# Mutating a minibinder against an ERCC4 domain-containing protein

The binder covered a surface of an ERCC4 domain-containing protein from Pseudomonadota where hydrophobic and acidic side chains lie together along a helical stretch, beside a neighbouring loop. All structures and outcomes described here were predicted by computation, and none was tested experimentally.

Target sequence: MPAPELQIRVDTRERGKLIKRLEQLEGVILTFVELEVGDYILPGGIVVEHKSATDLILSVVDESLWENVKKLGDTYDKVVYIVEGDPYTARFHQKALDIHRAMAHMTIAKDVSILPSPDADNSAMLIYLMGLAALERATREPPAS

Starting design, a 66-residue minibinder: DEEDEEDERRYANWDYPELVELFEKVRRRARQTDDEGEKARLKRKLKRLRRMMKRKLEEEMEEAQQ

The binder's second and third helices met the target's hydrophobic I57, L58 and V61, its acidic D55, D62 and E63, and its loop around A90 to F92. Each round introduced a pair of binder mutations into the incumbent, the best design up to that point.

## Round 1: R29->E and E58->D

With R29->E and E58->D, predicted binding was essentially unchanged, and the starting design remained the incumbent. Binder position 29, on helix 2, made no lasting target contact with either charge. On helix 3, the shorter D58 still lay against target T54 and added a hydrogen bond to it, without evident benefit.

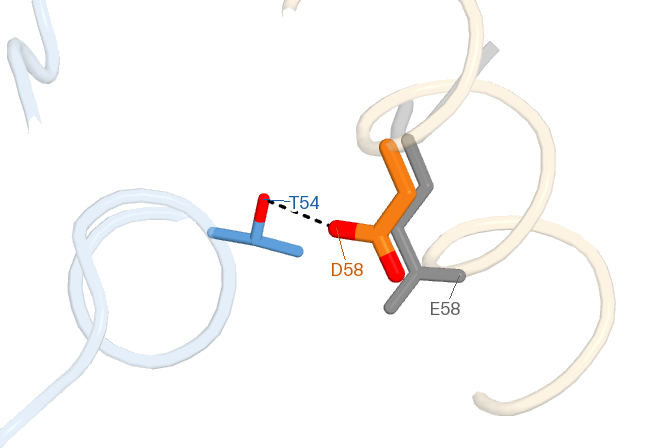
E58->D beside target T54, with the old side chain gray, the new one orange and target residues blue. In every panel, a dashed line is a polar contact in that particular model; the text follows the consensus of the predictions, so the two can differ.

## Round 2: R27->V and E60->R

The calculation strongly disfavored R27->V with E60->R, and no reliable complex emerged. Binder R27 had formed a salt bridge with target E63 and hydrogen bonds to the backbone of V61 and D62, which valine's side chain cannot do. Binder E60 had rested on target A90, R91 and F92, where an arginine might be repelled by R91.

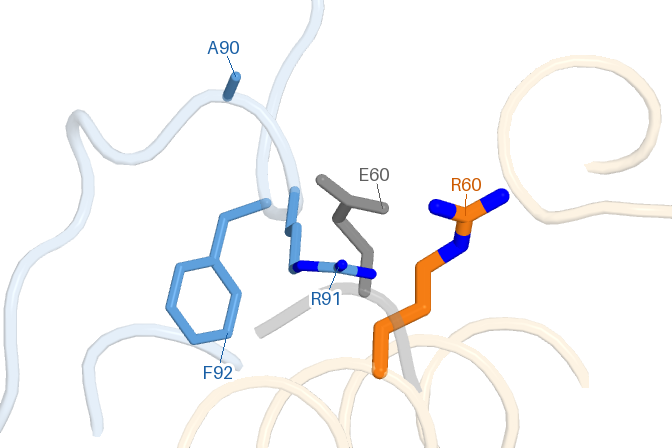
E60->R with target A90, R91 and F92.

## Round 3: Y16->H and A64->R

Y16->H and A64->R greatly reduced predicted binding and left the binder's placement uncertain. Binder Y16 had leaned on target F92, while A64 only grazed target T89. A smaller, more polar ring may have weakened the aromatic contact, or the long arginine may have crowded the loop.

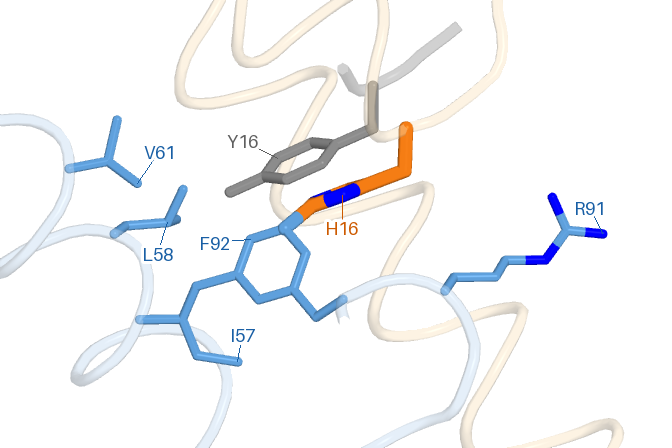
Y16->H with target I57, L58, V61, R91 and F92.

## Round 4: R27->N and E58->R

The variant carrying R27->N and E58->R was expected to be a much weaker binder, and could not be placed reliably. Asparagine lacks the reach and charge with which binder R27 had engaged target E63. The other mutation reversed a charge beside target T54, so either could have been responsible.

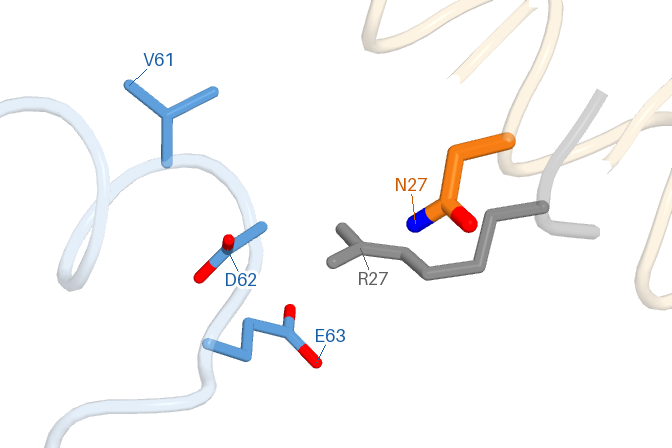
R27->N with target V61, D62 and E63.

## Round 5: E24->K and R27->M

E24->K with R27->M improved predicted binding, and this design became the incumbent. Binder M27 gave up the arginine's salt bridge and hydrogen bonds but lay against target D62 and E63, suggesting that a long, flexible side chain could serve here without a charge. Binder E24 had brushed target K95, whereas K24 had no persistent partner. Removing an acid near a largely acidic surface may also have helped.

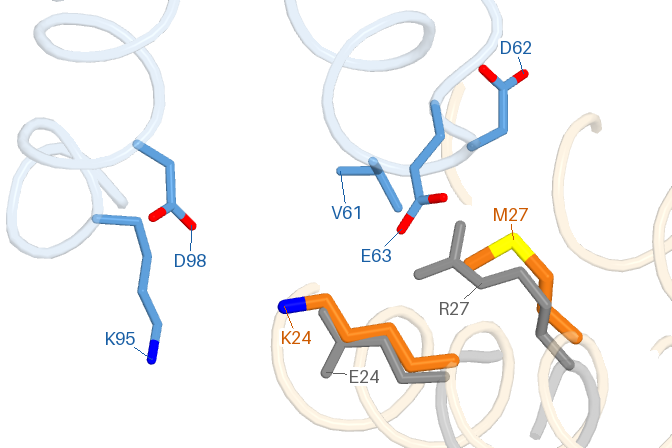
R27->M and E24->K with target V61, D62, E63, K95 and D98.

## Round 6: R50->W and E60->N

R50->W and E60->N left predicted binding about level, so the incumbent stood. On helix 3, W50 kept the contact with target L58 and replaced the salt bridge to D62 with packing and a hydrogen bond. Binder N60 touched only target F92, losing A90 and the incumbent's salt bridge to R91, while binder K54 lost target T54. Tryptophan's broad ring may have offset these losses.

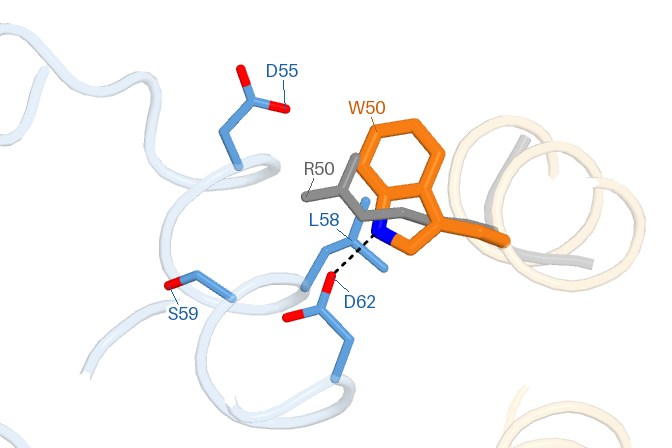
R50->W with target D55, L58, S59 and D62.

## Round 7: F23->A and R31->K

F23->A with R31->K was disfavored by the calculation. Binder F23 had covered target V61 and D62, which alanine no longer reached, whereas K31 preserved the salt bridge to target E63. The interface also shifted, with binder L57 leaving target T54 and I57 and binder L46 meeting D62. Loss of the phenyl ring seemed the likelier cause.

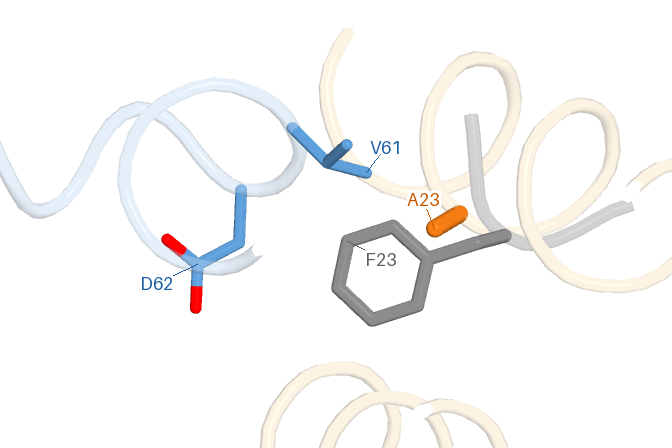
F23->A with target V61 and D62.

## Round 8: M27->R and M61->I

Predicted binding fell with M27->R and M61->I. The restored binder R27 regained its salt bridge to target E63 and a hydrogen bond to the V61 backbone. On helix 3, the branched I61 touched target T89, where methionine had touched A90. The recovered polar contacts did not ensure a better outcome, although the cost could not be assigned to either mutation.

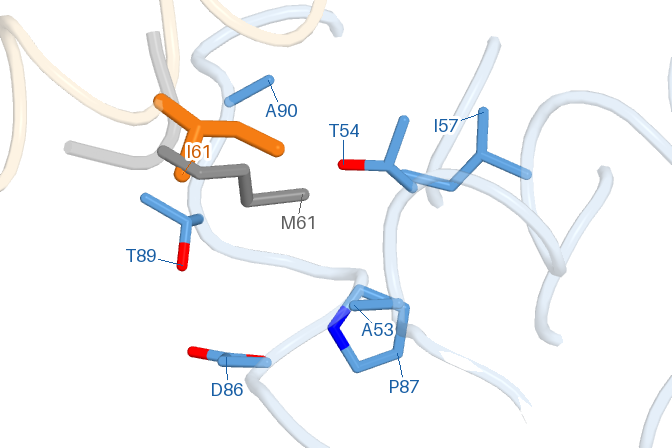
M61->I with nearby target residues, including T54, T89 and A90.

## Round 9: E58->V and M61->D

E58->V and M61->D gave a design expected to be a weaker binder. Binder V58 lost the glutamate's contact with target T54, and D61 exchanged methionine's contact with target A90 for a salt bridge to R91. The new ion pair may not have repaid the packing lost by these shorter side chains.

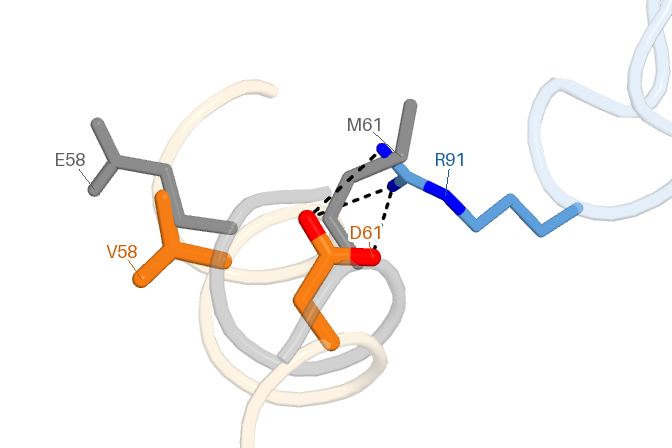
M61->D and E58->V with target R91, the old binder superimposed on the new pose.

## Round 10: R50->K and L57->Y

R50->K with L57->Y was heavily disfavored, yielding no dependable binding mode. Binder L57 had nestled among target T54, I57, L58 and F92, a site that may be too tight for tyrosine. Lysine kept the charge of binder R50, though perhaps not its fit against target L58 and D62.

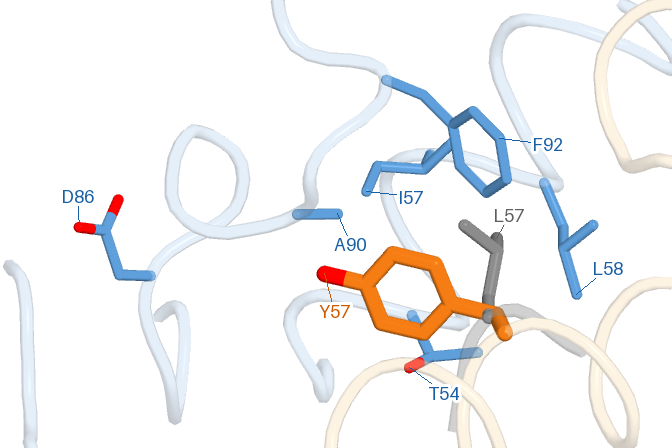
L57->Y amid target T54, I57, L58 and F92, the variant overlaid on the earlier design's pose.

## Round 11: K54->F and L57->F

After K54->F and L57->F, predicted binding dropped sharply and the complex was poorly defined. Binder K54 had laid its chain along target T54 and L58 and paired its charge with D55. Phenylalanine could not form that salt bridge, and another ring at binder position 57 may have overfilled the leucine's site.

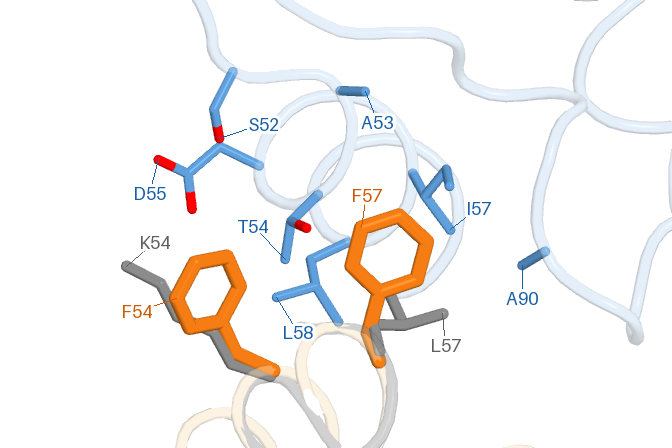
L57->F and K54->F near target T54, D55, I57 and L58, the variant overlaid on the earlier design's pose.

## Round 12: K24->R and R50->G

K24->R with R50->G was expected to be a far weaker binder. Binder R24 gained a salt bridge to target D98, but G50 lost both target L58 and D62, and binder E58 lost target T54. Glycine probably dominated, since it removed a side chain from the interface and tends to destabilize helices.

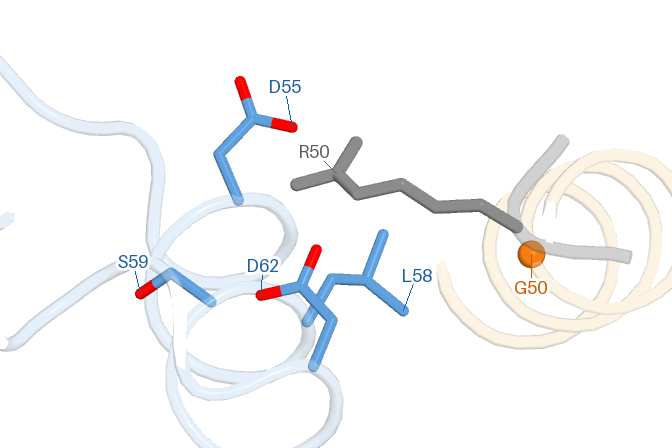
R50->G with target D55, L58, S59 and D62.

## Round 13: E60->Y and M61->E

The calculation favored E60->Y with M61->E, and the pair joined K24 and M27 in a new incumbent. Binder Y60 traded the salt bridge with target R91 for contacts with T89, A90 and H93, plausibly suiting the loop with its broad ring. Binder E61 left target A90, hydrogen-bonded to T54 and touched T89.

Elsewhere, binder Y16 moved from target F92 to A90, binder E58 lost target T54, and binder K24 formed a salt bridge with target D98. The gain may have reflected this wider rearrangement.

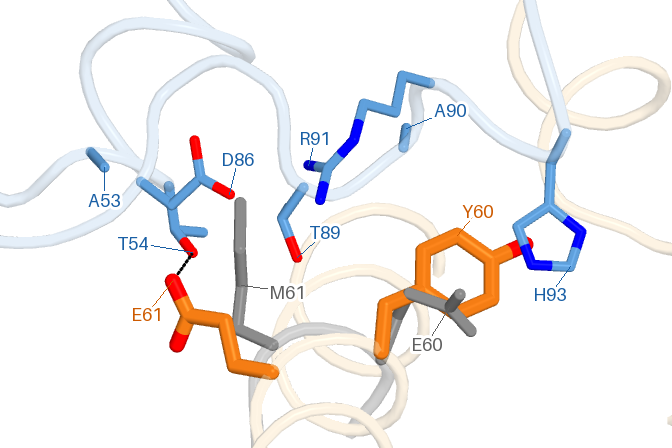
M61->E and E60->Y with target residues including T54, T89, A90 and H93.

## Round 14: R31->H and K54->I

R31->H and K54->I sharply reduced predicted binding, leaving no trustworthy pose. Binder R31 had paired with target E63, and binder K54 with target D55. Histidine is mostly neutral and isoleucine nonpolar, so both salt bridges to the acidic surface were probably forfeited.

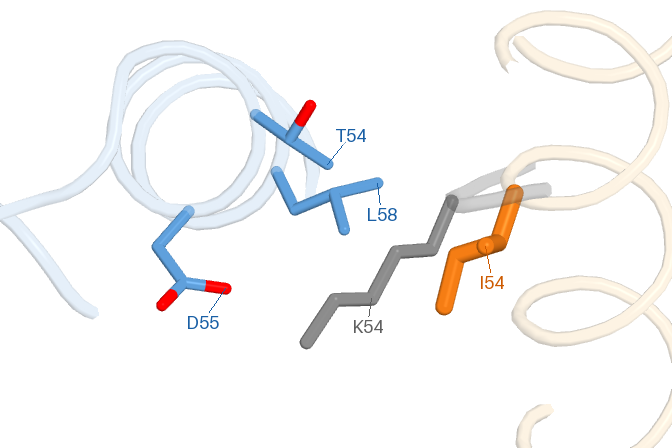
K54->I with target T54, D55 and L58.

## Round 15: K24->Y and L57->Y

K24->Y with L57->Y was strongly disfavored, and its position on the target was unresolved. Tyrosine could not reproduce the salt bridge from binder K24 to target D98. At binder position 57, an aromatic ring again replaced the leucine fitted against target T54, I57 and L58, consistent with limited room there.

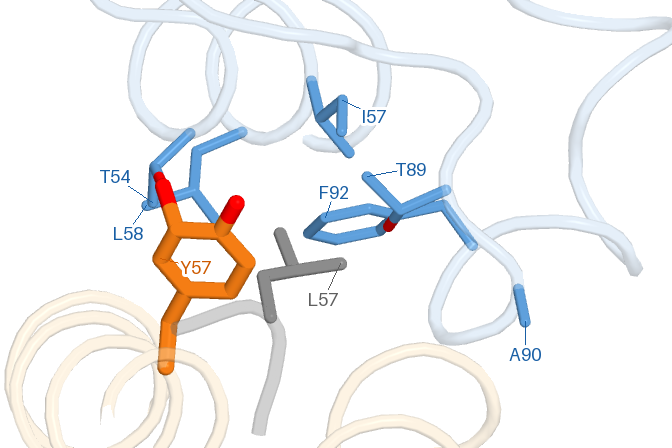
L57->Y with target residues including T54, I57 and L58.

## Round 16: F23->R and E61->D

A much weaker binder was expected from F23->R and E61->D, for which no credible complex was found. Arginine put a charge where binder F23 had covered the hydrophobic target V61, although D62 lay alongside. Aspartate may have been too short to keep binder E61's hydrogen bond to target T54.

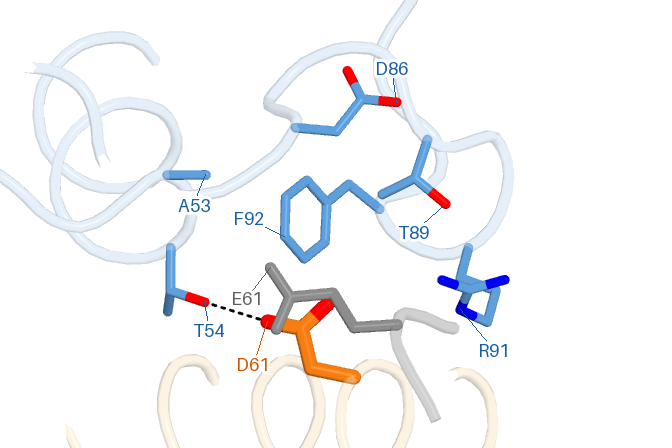
E61->D with target residues including T54, D86 and T89.

## Round 17: Y16->H and K54->W

With Y16->H and K54->W, predicted binding was reduced. Binder H16 retained target Q94 and hydrogen-bonded to it, but lost A90. Binder W54 kept target L58 while losing T54 and the D55 salt bridge. Binder Y60 and E61 also lost target A90 and T89, respectively, and new contacts elsewhere, such as binder L57 with target F92, apparently did not compensate.

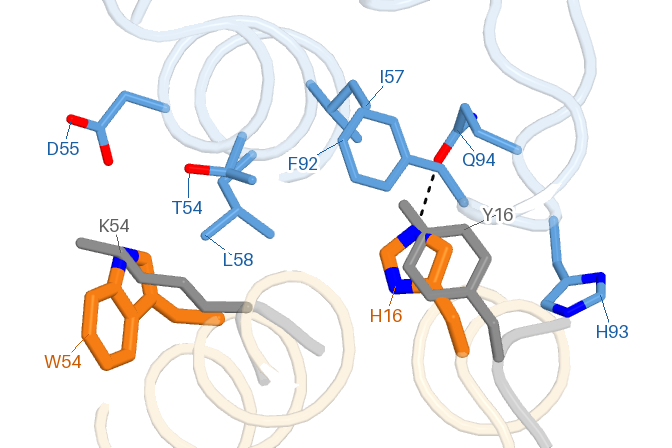
Y16->H and K54->W with target residues including T54, D55, L58 and Q94.

## The final design

The best design was the incumbent from round 13, carrying E24->K, R27->M, E60->Y and M61->E. It was expected to be a far stronger binder than the starting design, and its interface was predicted with confidence.

Final sequence: DEEDEEDERRYANWDYPELVELFKKVMRRARQTDDEGEKARLKRKLKRLRRMMKRKLEEYEEEAQQ

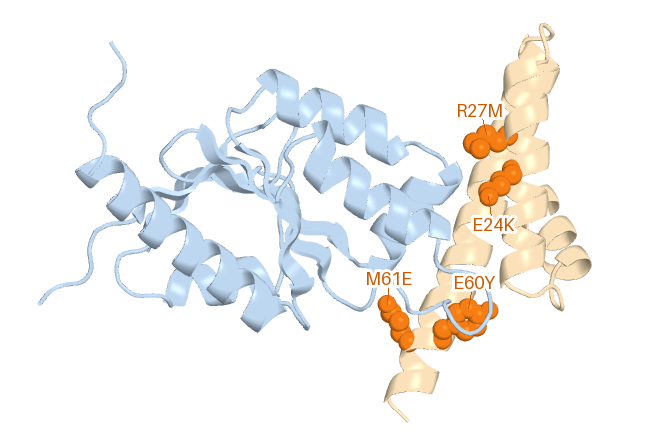
The final complex, with the target pale blue, the binder pale orange and side chains that differ from the start as orange spheres.

## What this target wants from a binder

Because mutations came in pairs, preferences at single positions remained inferences. The predictions favored a hydrophobic centre, with binder F23, M53 and L57 covering target I57, L58 and V61. Around it they favored positive side chains facing acids: binder K24 with target D98, R31 with E63, K54 with D55, and R50 with D55 and D62, although tryptophan appeared tolerable at position 50.

At the edges, the favored design placed a long, uncharged methionine at binder position 27 against target D62 and E63, tyrosines at 16 and 60 against the target loop, and a glutamate at 61 reaching target T54.

The calculations disfavored variants with aromatic rings at binder position 57, hydrophobic replacements for K54, alanine or arginine at 23, glycine at 50, histidine at 16, valine or asparagine at 27, and aspartate or isoleucine at 61. An added salt bridge did not by itself signal better predicted binding, particularly when packing was lost with it.